Scientist: The target is an Mth938-like domain-containing protein from Archaeoglobales, possibly a single domain of it, and the site spans strands and neighbouring loops.

Its sequence is: MRVESYSFGRIKINGKVYTNDVVVSQDRVINSSWWRKEGHNVHLEDIHEILNAKPEVVVFGTGSSGLMKVSKAVIDELKQRGIEVIQQPTSQAVQTFNRLVEEGKKVVLAAHLTC

The starting binder is a nanobody: EVQLLESGGGEVQPGGSLRLSCAASGFTFSDAILSWYRQAPGKQREWVSTIFYDGETLYAESVKGRFTISRDNAKNTLYLQMSSLRAEDTAVYYCAAVTIEYLYNGYGAPSHPQYWGQGTLVTVKP

Co-folded model of the target and the binder:
């Protein structure tokens, strides 16, 4: 999987453009419509698909303005499972994801596309 | 109060053309992501096209090359130029908008509109 471009509200992955938040692994788009009850807050109920992918690294794209916050409970749960957590504005997060995929890592990008 | 008022629908022959307009008021138009949706009889509403603040456009595969979305921020108007119309394009067409303020509050997405118009009917008949 490769993120080809990102701009406010849209992300291109393997030739396809998505306009909802996404969860994508090194191998596939896991969720093309990643919805959270609190749109700028990531809670434990929002990450089941990430946990099921059993990645080495999770990259959270926090939006173009960095407004998405990852709760302490989520960070603690991922750390307990030995999963590295990276949080970056989405423009940086997509570059980090692409690099980790090129390095052969098991990685998930959970990307917020707007603010 | 927000209003999205579609116009320009009507009856047209296959291969014909129509231009839909959507007059908008009650929000900052230049900051909005604007879309067209359509709903054929007995079907679910489907996405047609979106135009972003920076002018970038996206189209459903079924309309690429035939439809052109545009916006005129000075007139607060969204357009859909439809050409090479087919029977399957028969539907009620809806204007839709998402404001940046709504997105800042953690709601919505470009594909999850905040406001909807009333719709305008397009009928393609031989």
């Amino acid at each position: 999987m490769r993120v080809e471009s990102y701009s406010f509200g849209r992300i291109k992955i393997n030739g396809k453009v998505y306009t909802n938040d996404v969860v994508v692994s090194q191998d596939r788009v896991i969720n093309s419509s990643w919805w959270r009850k609190e749109g700028h807050n990531v809670h434990l109920e929002d990450i089941h698909e990430i946990l099921n992918a059993k990645p080495e690294v999770v990259v959270f794209g926090t939006g173009s303005s960095g407004l998405m916050k990852v709760s302490k409970a989520v960070i603690d749960e991922l750390k307990q499972r030995g999963i590295e957590v990276i949080q970056q504005p989405t423009s940086q997060a997509v570059q980090t994801f692409n690099r980790l995929v090129e390095e052969g890592k098991k990685v998930v990008l959970a990307a917020h596309l707007t603010c | 109060e927000v209003q999205l008022l579609e116009s320009g629908g009507g009856e047209v022959q296959p291969g014909g053309s129509l231009r839909l307009s959507c007059a908008a008021s009650g929000f900052t138009f230049s900051d909005a992501i604007l879309s067209w949706y359509r709903q054929a009889p007995g079907k679910q509403r489907e996405w047609v096209s979106t135009i972003f603040y920076d002018g970038e456009t996206l189209y459903a595969e079924s309309v690429k090359g035939r439809f052109t979305i545009s916006r005129d921020n000075a007139k607060n108007t969204l357009y859909l130029q439809m050409s090479s119309l087919r029977a399957e394009d028969t539907a009620v067409y809806y204007c839709a908008a998402v404001t940046i303020e709504y997105l800042y509050n953690g709601y919505g997405a470009p594909s999850h509109p905040q406001y909807w118009g009333q719709g305008t009917l397009v009928t393609v008949k031989p």

How do they meet?

Colleague: Numbering runs sequentially along each chain, without an antibody scheme. In the binder's CDR2 loop, Phe52 rests on target Gly9 and Arg10, Tyr53 on Phe8, and Leu58 on Val17, while Asp54 and Glu56 form salt bridges with Arg10. In CDR3, Leu103 meets target Phe8 and Thr114, Tyr104 covers Leu67 and Cys115, Pro110 lies against Gly9, Thr19 and Thr114, and Ser111 hydrogen-bonds to Asn20. All structures and outcomes here are computed, not measured.

Scientist: Taking that as the working design, how would you categorise Tyr104→Ile?

Colleague: Affinity-neutral in the prediction, so tyrosine stays. Isoleucine keeps the contact with target Cys115 but loses Leu67, suggesting that reaching Leu67 adds little.

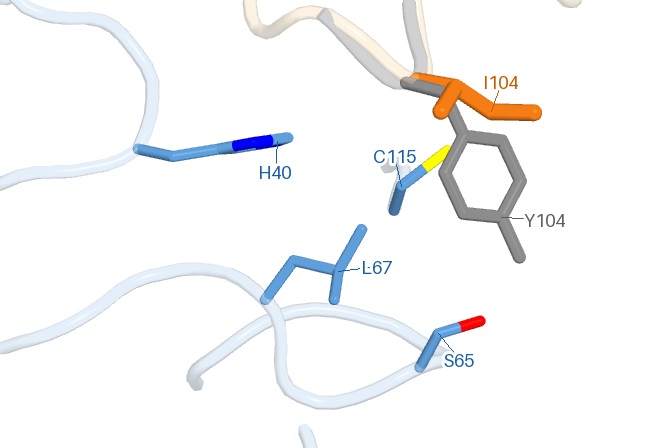
Tyr104→Ile, with the old side chain gray, the new one orange, and target His40, Ser65, Leu67 and Cys115 blue. These views use one predicted model apiece and draw its polar contacts as dashes; only those that persist from model to model count as bonds in the text.

Scientist: True or false: Gly106→His, in CDR3, strengthens binding.

Colleague: False; predicted binding gets weaker. Glycine just grazes target Gly39 and His40, and with histidine the binder has no reliable placement. There may be no room for a ring.

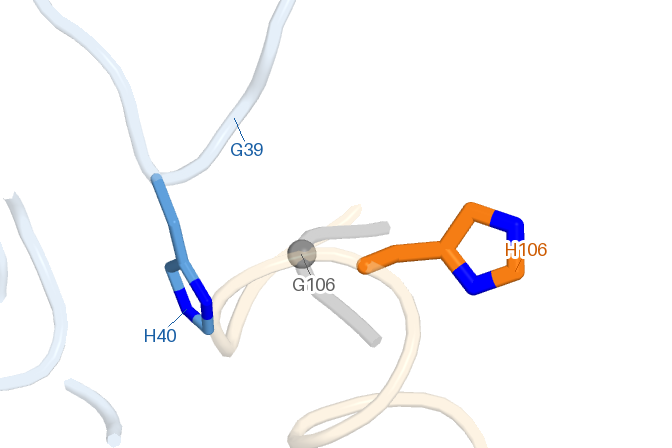
Gly106→His overlaid on the earlier pose, beside target Gly39 and His40.

Scientist: How would you classify the Gly106→Asp variant?

Colleague: Affinity-reducing, as modelled. The light touch on target Gly39 and His40 again gives way to an uncertain pose. Aspartate is smaller than histidine, so glycine's backbone freedom may matter too.

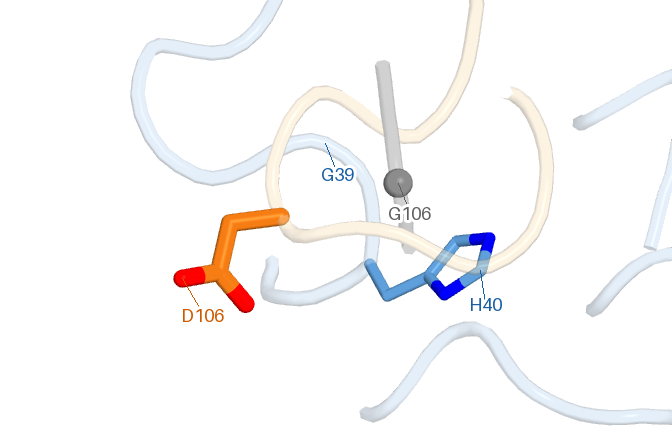
Gly106→Asp overlaid on the earlier pose, beside target Gly39 and His40.

Scientist: True or false: Tyr53→Met makes a weaker binder.

Colleague: False; it is predicted to bind far more strongly and becomes the working design. Both side chains lie against target Phe8, so the contacts alone don't explain the gain. Flexible, nonpolar methionine may fit that ring more closely than rigid tyrosine.

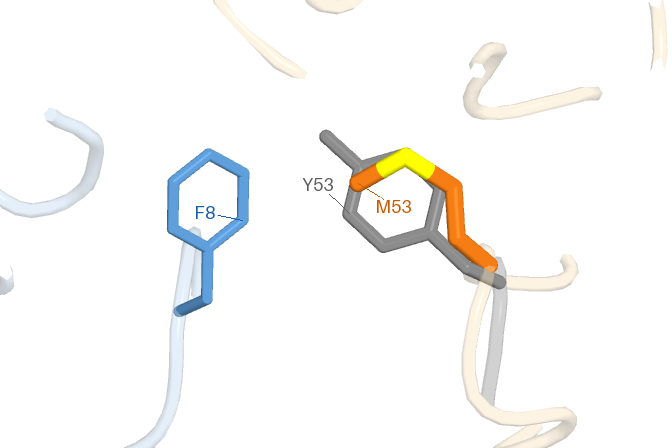
Tyr53→Met beside target Phe8.

Scientist: If the working design acquires Ser111→Tyr, which way does binding move?

Colleague: Sharply downward, the prediction says. A hydrogen bond to target Asn20 becomes simple packing. Binder His112 also loses its bond to Asn20, and Pro110 leaves target Gly9, so the bulky ring probably displaces its neighbours.

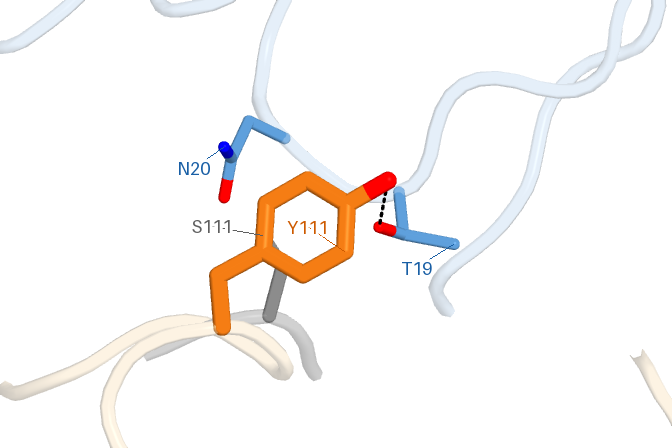
Ser111→Tyr beside target Thr19 and Asn20.

Scientist: Which category fits Tyr104→Gly + Ser111→Tyr?

Colleague: Affinity-reducing, as computed. Position 104 gives up target Leu67 and Cys115, and the binder sits differently, with Tyr111 against target His48 and Glu49 and a backbone hydrogen bond to the latter. These new contacts apparently fail to compensate.

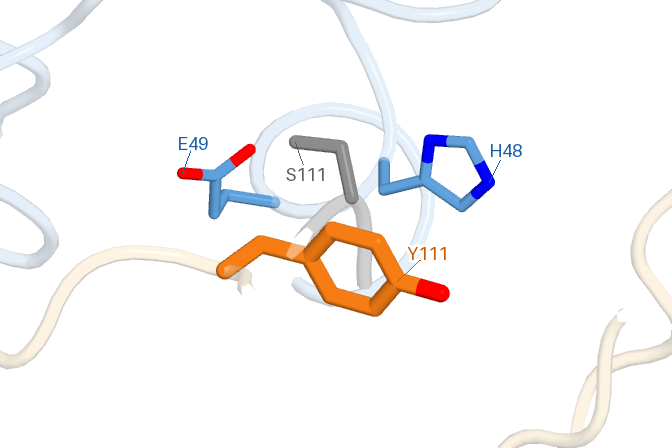
Ser111→Tyr near target His48 and Glu49, with the old binder overlaid on the new pose.

Scientist: True or false: Ile100→Leu, in CDR3, strengthens binding.

Colleague: True, predicted binding improves, and Leu100 joins Met53 in the working design. Both isomers contact target Phe8. Moving the branch farther from the backbone may improve the fit, though the unchanged partner leaves that unproven.

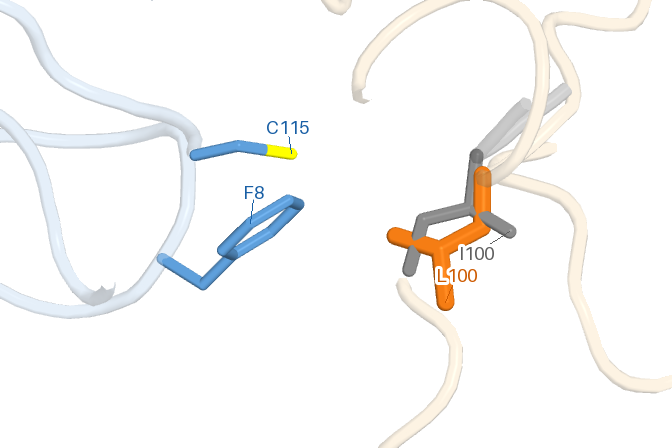
Ile100→Leu with target Phe8 and Cys115.

Scientist: Classify the Asp54→Gln + Leu103→Tyr variant.

Colleague: Strongly affinity-reducing in the prediction. Asp54 pairs with target Arg10 and Leu103 sits against Phe8 and Thr114, whereas the variant has no dependable pose. Lost charge, added bulk or both could be responsible.

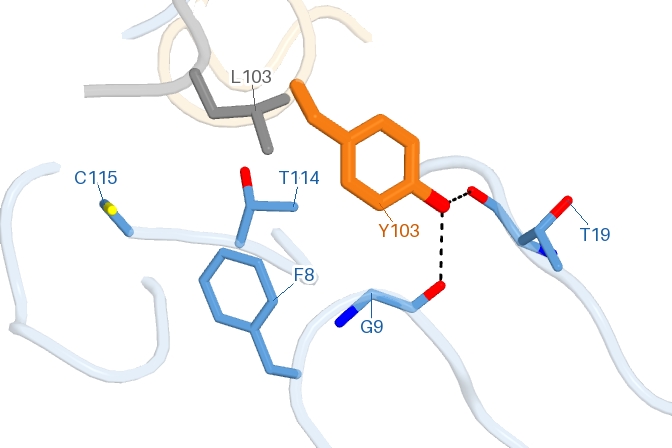
Leu103→Tyr with target Phe8, Gly9, Thr19, Thr114 and Cys115.

Scientist: True or false: Tyr104→Phe weakens binding.

Colleague: False; modelled binding barely shifts, and tyrosine stays. Phenylalanine covers the same target residues, Leu67 and Cys115, so the hydroxyl seems dispensable.

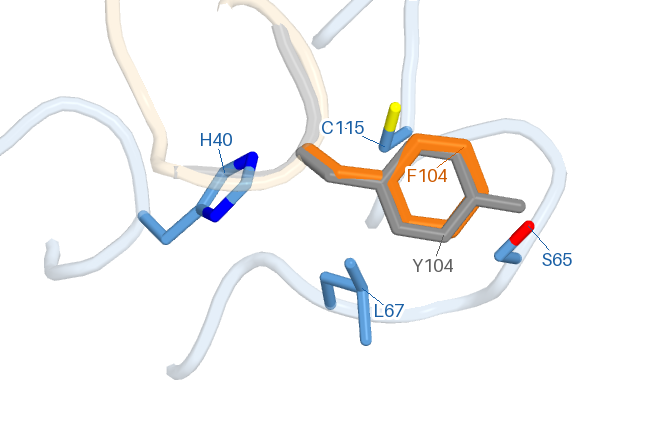
Tyr104→Phe with target His40, Ser65, Leu67 and Cys115.

Scientist: With Met53 and Leu100 in place, where would Gly106→Asp move binding?

Colleague: Far downward, as computed. Glycine brushes target Gly39 and His40, while aspartate again leaves the placement unresolved. The substitutions around target Phe8 apparently cannot offset this.

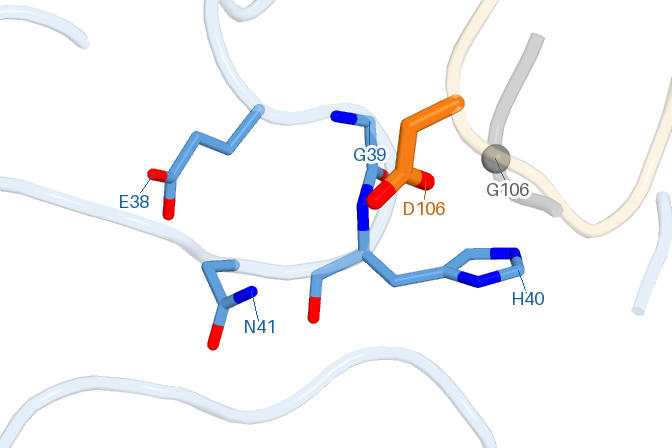
Gly106→Asp overlaid on the earlier pose, near target Glu38, Gly39, His40 and Asn41.

Scientist: How would you categorise Gly106→Arg?

Colleague: Predicted to be strongly affinity-reducing. No trustworthy pose replaces glycine's approach to target Gly39 and His40. Both charges fare poorly, which points toward size or backbone shape as the cause.

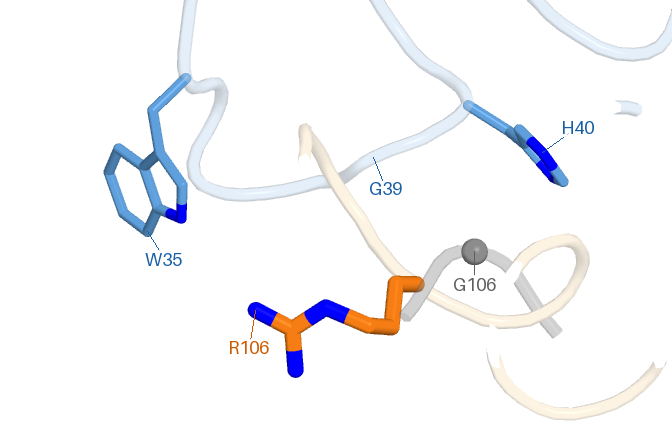
Gly106→Arg overlaid on the earlier pose, near target Trp35, Gly39 and His40.

Scientist: True or false: Phe52→Trp + Ser111→Gln strengthens binding.

Colleague: False; expected binding gets much weaker. Tryptophan keeps target Arg10, trades Gly9 for Thr19 and hydrogen-bonds to Phe8's backbone. Glutamine packs against and bonds to target Thr19 in place of Asn20. The larger side chains may fit poorly despite their hydrogen bonds, but neither can be blamed alone.

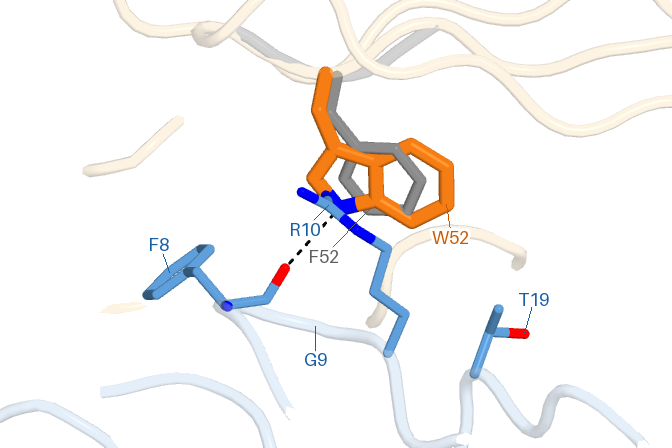
Phe52→Trp with target Phe8, Gly9, Arg10 and Thr19.

Scientist: What class does Pro110→Gln fall into?

Colleague: Affinity-reducing, as modelled. Proline's packing on target Gly9 and Thr19 gives way to contact with Trp35 and a backbone hydrogen bond to Asn20. Binder Ser111 and His112 both lose their bonds to Asn20, suggesting that proline's rigid ring positions them.

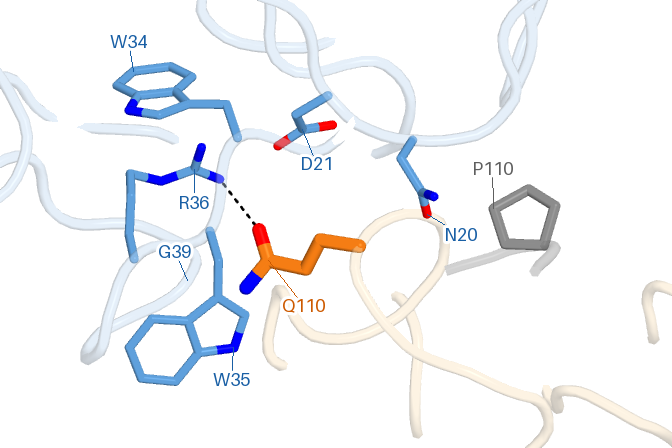
Pro110→Gln near target Asn20, Asp21 and Trp35, with the old binder overlaid on the new pose.

Scientist: True or false: His112→Arg, in CDR3, makes a weaker binder.

Colleague: False; it is predicted to be stronger, and the working design takes Arg112. Histidine hydrogen-bonds to target Asn20, while arginine here only skims Asn20 and Trp35. These contacts don't account for the improvement.

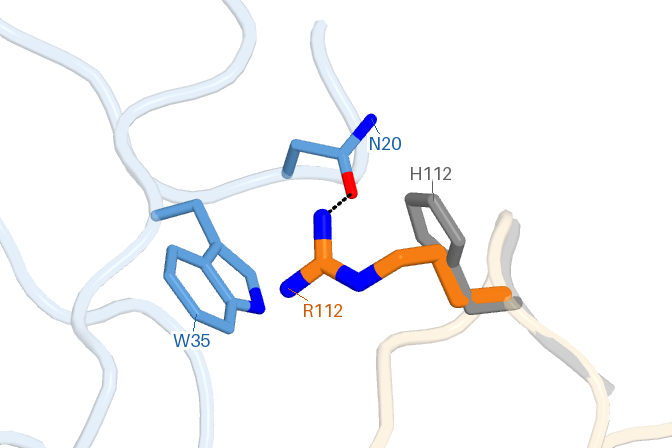
His112→Arg beside target Asn20 and Trp35.

Scientist: Suppose it now acquires Pro110→Ser. Which way does binding go?

Colleague: Steeply downward in the prediction. Where proline sits against target Gly9 and Thr19, serine makes only glancing contact with Thr19, Asn20, Asp21 and Thr114. Binder Ser111 also loses its bond to Asn20, consistent with a loosened loop.

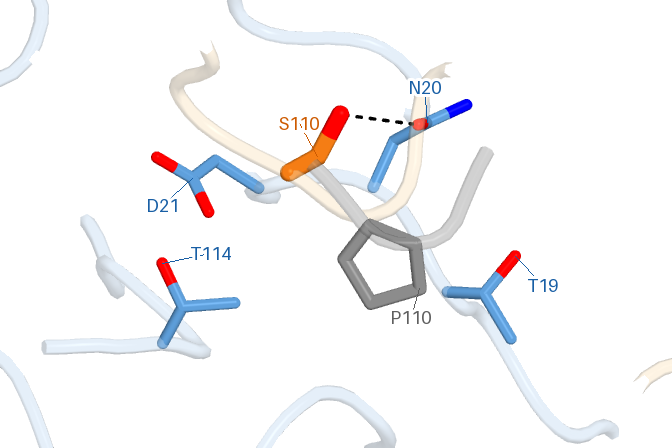
Pro110→Ser near target Thr19, Asn20, Asp21 and Thr114, with the old binder overlaid on the new pose.

Scientist: Categorise Pro110→Gln with Arg112 present.

Colleague: Strongly affinity-reducing, as computed. Glutamine again exchanges target Gly9 and Thr19 for Trp35. No neighbouring bonds are lost this time, so proline's own packing probably matters as well.

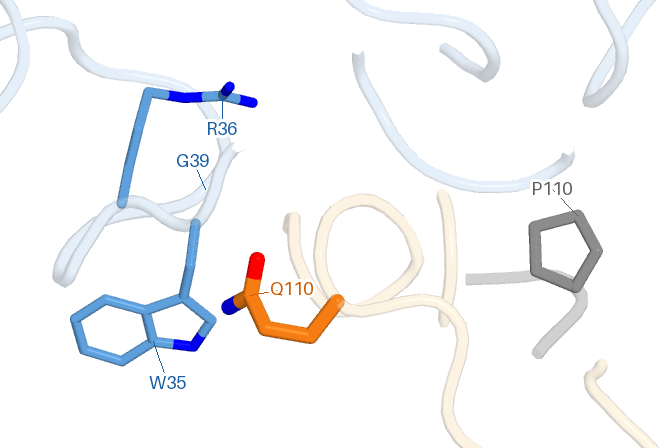
Pro110→Gln near target Trp35, Arg36 and Gly39, with the old binder overlaid on the new pose.

Scientist: True or false: Glu56→Gly + Tyr104→Arg strengthens binding.

Colleague: True, predicted binding improves, and both enter the working design. Gly56 gives up the packing and salt bridge with target Arg10, scarcely touching it. Arg104 keeps target Cys115, loses Leu67 and gains a backbone hydrogen bond to His40, while binder Ile33, in CDR1, now meets target Phe8. The loops may settle more favourably, but the credit cannot be divided between the substitutions.

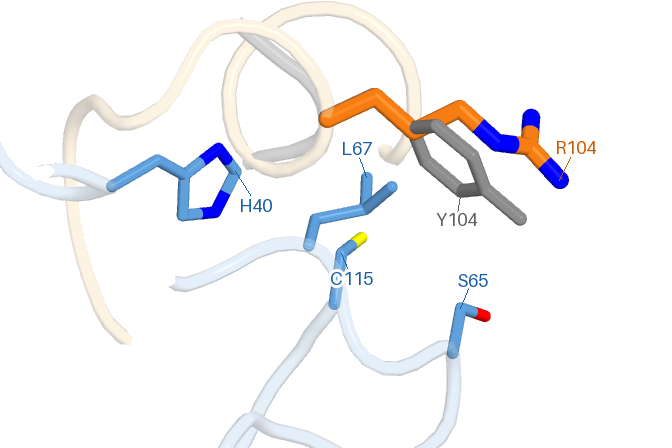
Tyr104→Arg with target His40, Ser65, Leu67 and Cys115.

Scientist: How would you classify Gly106→Ser?

Colleague: Strongly affinity-reducing, as modelled. Glycine's faint contact with target Gly39 and His40 has no stable replacement, and the pose shifts. Binder Ile33 leaves target Phe8, Arg104 loses its bond to His40, and Arg112 loses a bond it makes to Asn20 in the working design. Even a small side chain seems to disturb this loop.

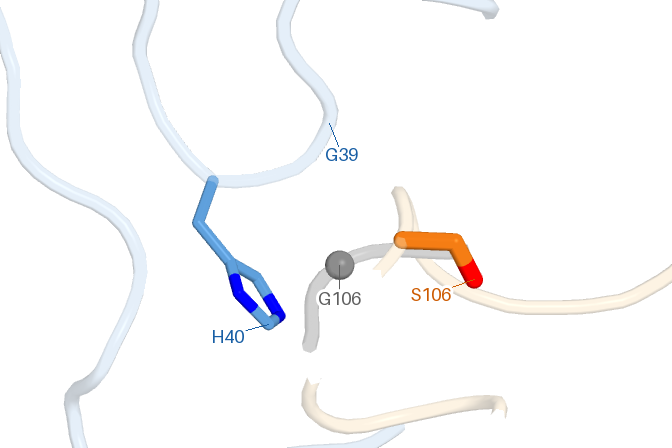
Gly106→Ser with target Gly39 and His40.

Scientist: Which design ranks best overall?

Colleague: The one carrying Tyr53→Met + Glu56→Gly + Ile100→Leu + Tyr104→Arg + His112→Arg. It is predicted to bind far better than the start, with a confidently modelled interface.

Its sequence is: EVQLLESGGGEVQPGGSLRLSCAASGFTFSDAILSWYRQAPGKQREWVSTIFMDGGTLYAESVKGRFTISRDNAKNTLYLQMSSLRAEDTAVYYCAAVTLEYLRNGYGAPSRPQYWGQGTLVTVKP

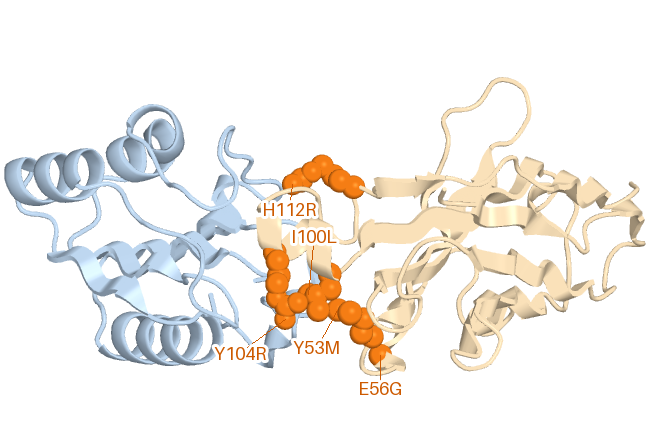
The whole final complex, with the target pale blue, the binder pale orange and side chains that differ from the start as orange spheres.

Scientist: So what does this target want from a binder?

Colleague: The predictions favour nonpolar, nonaromatic side chains around target Phe8, supplied by binder Ile33, Met53, Leu100 and Leu103. Alongside them, the best design keeps aromatic Phe52 on target Gly9 and Arg10, acidic Asp54 paired with Arg10, and Leu58 on Val17, although no variant isolates these.

In CDR3, they favour glycine at 106, proline at 110 against target Gly9 and Thr19, and a small serine at 111 followed by arginine at 112, both bonding to target Asn20. Position 104 is more tolerant, accepting varied side chains that still reach target Cys115, with arginine favoured in combination with Gly56.

They argue against adding a side chain at 106, replacing Pro110 or putting bulk at 111. New contacts alone are a poor guide, especially when they displace the existing ones around target Gly9 and Asn20.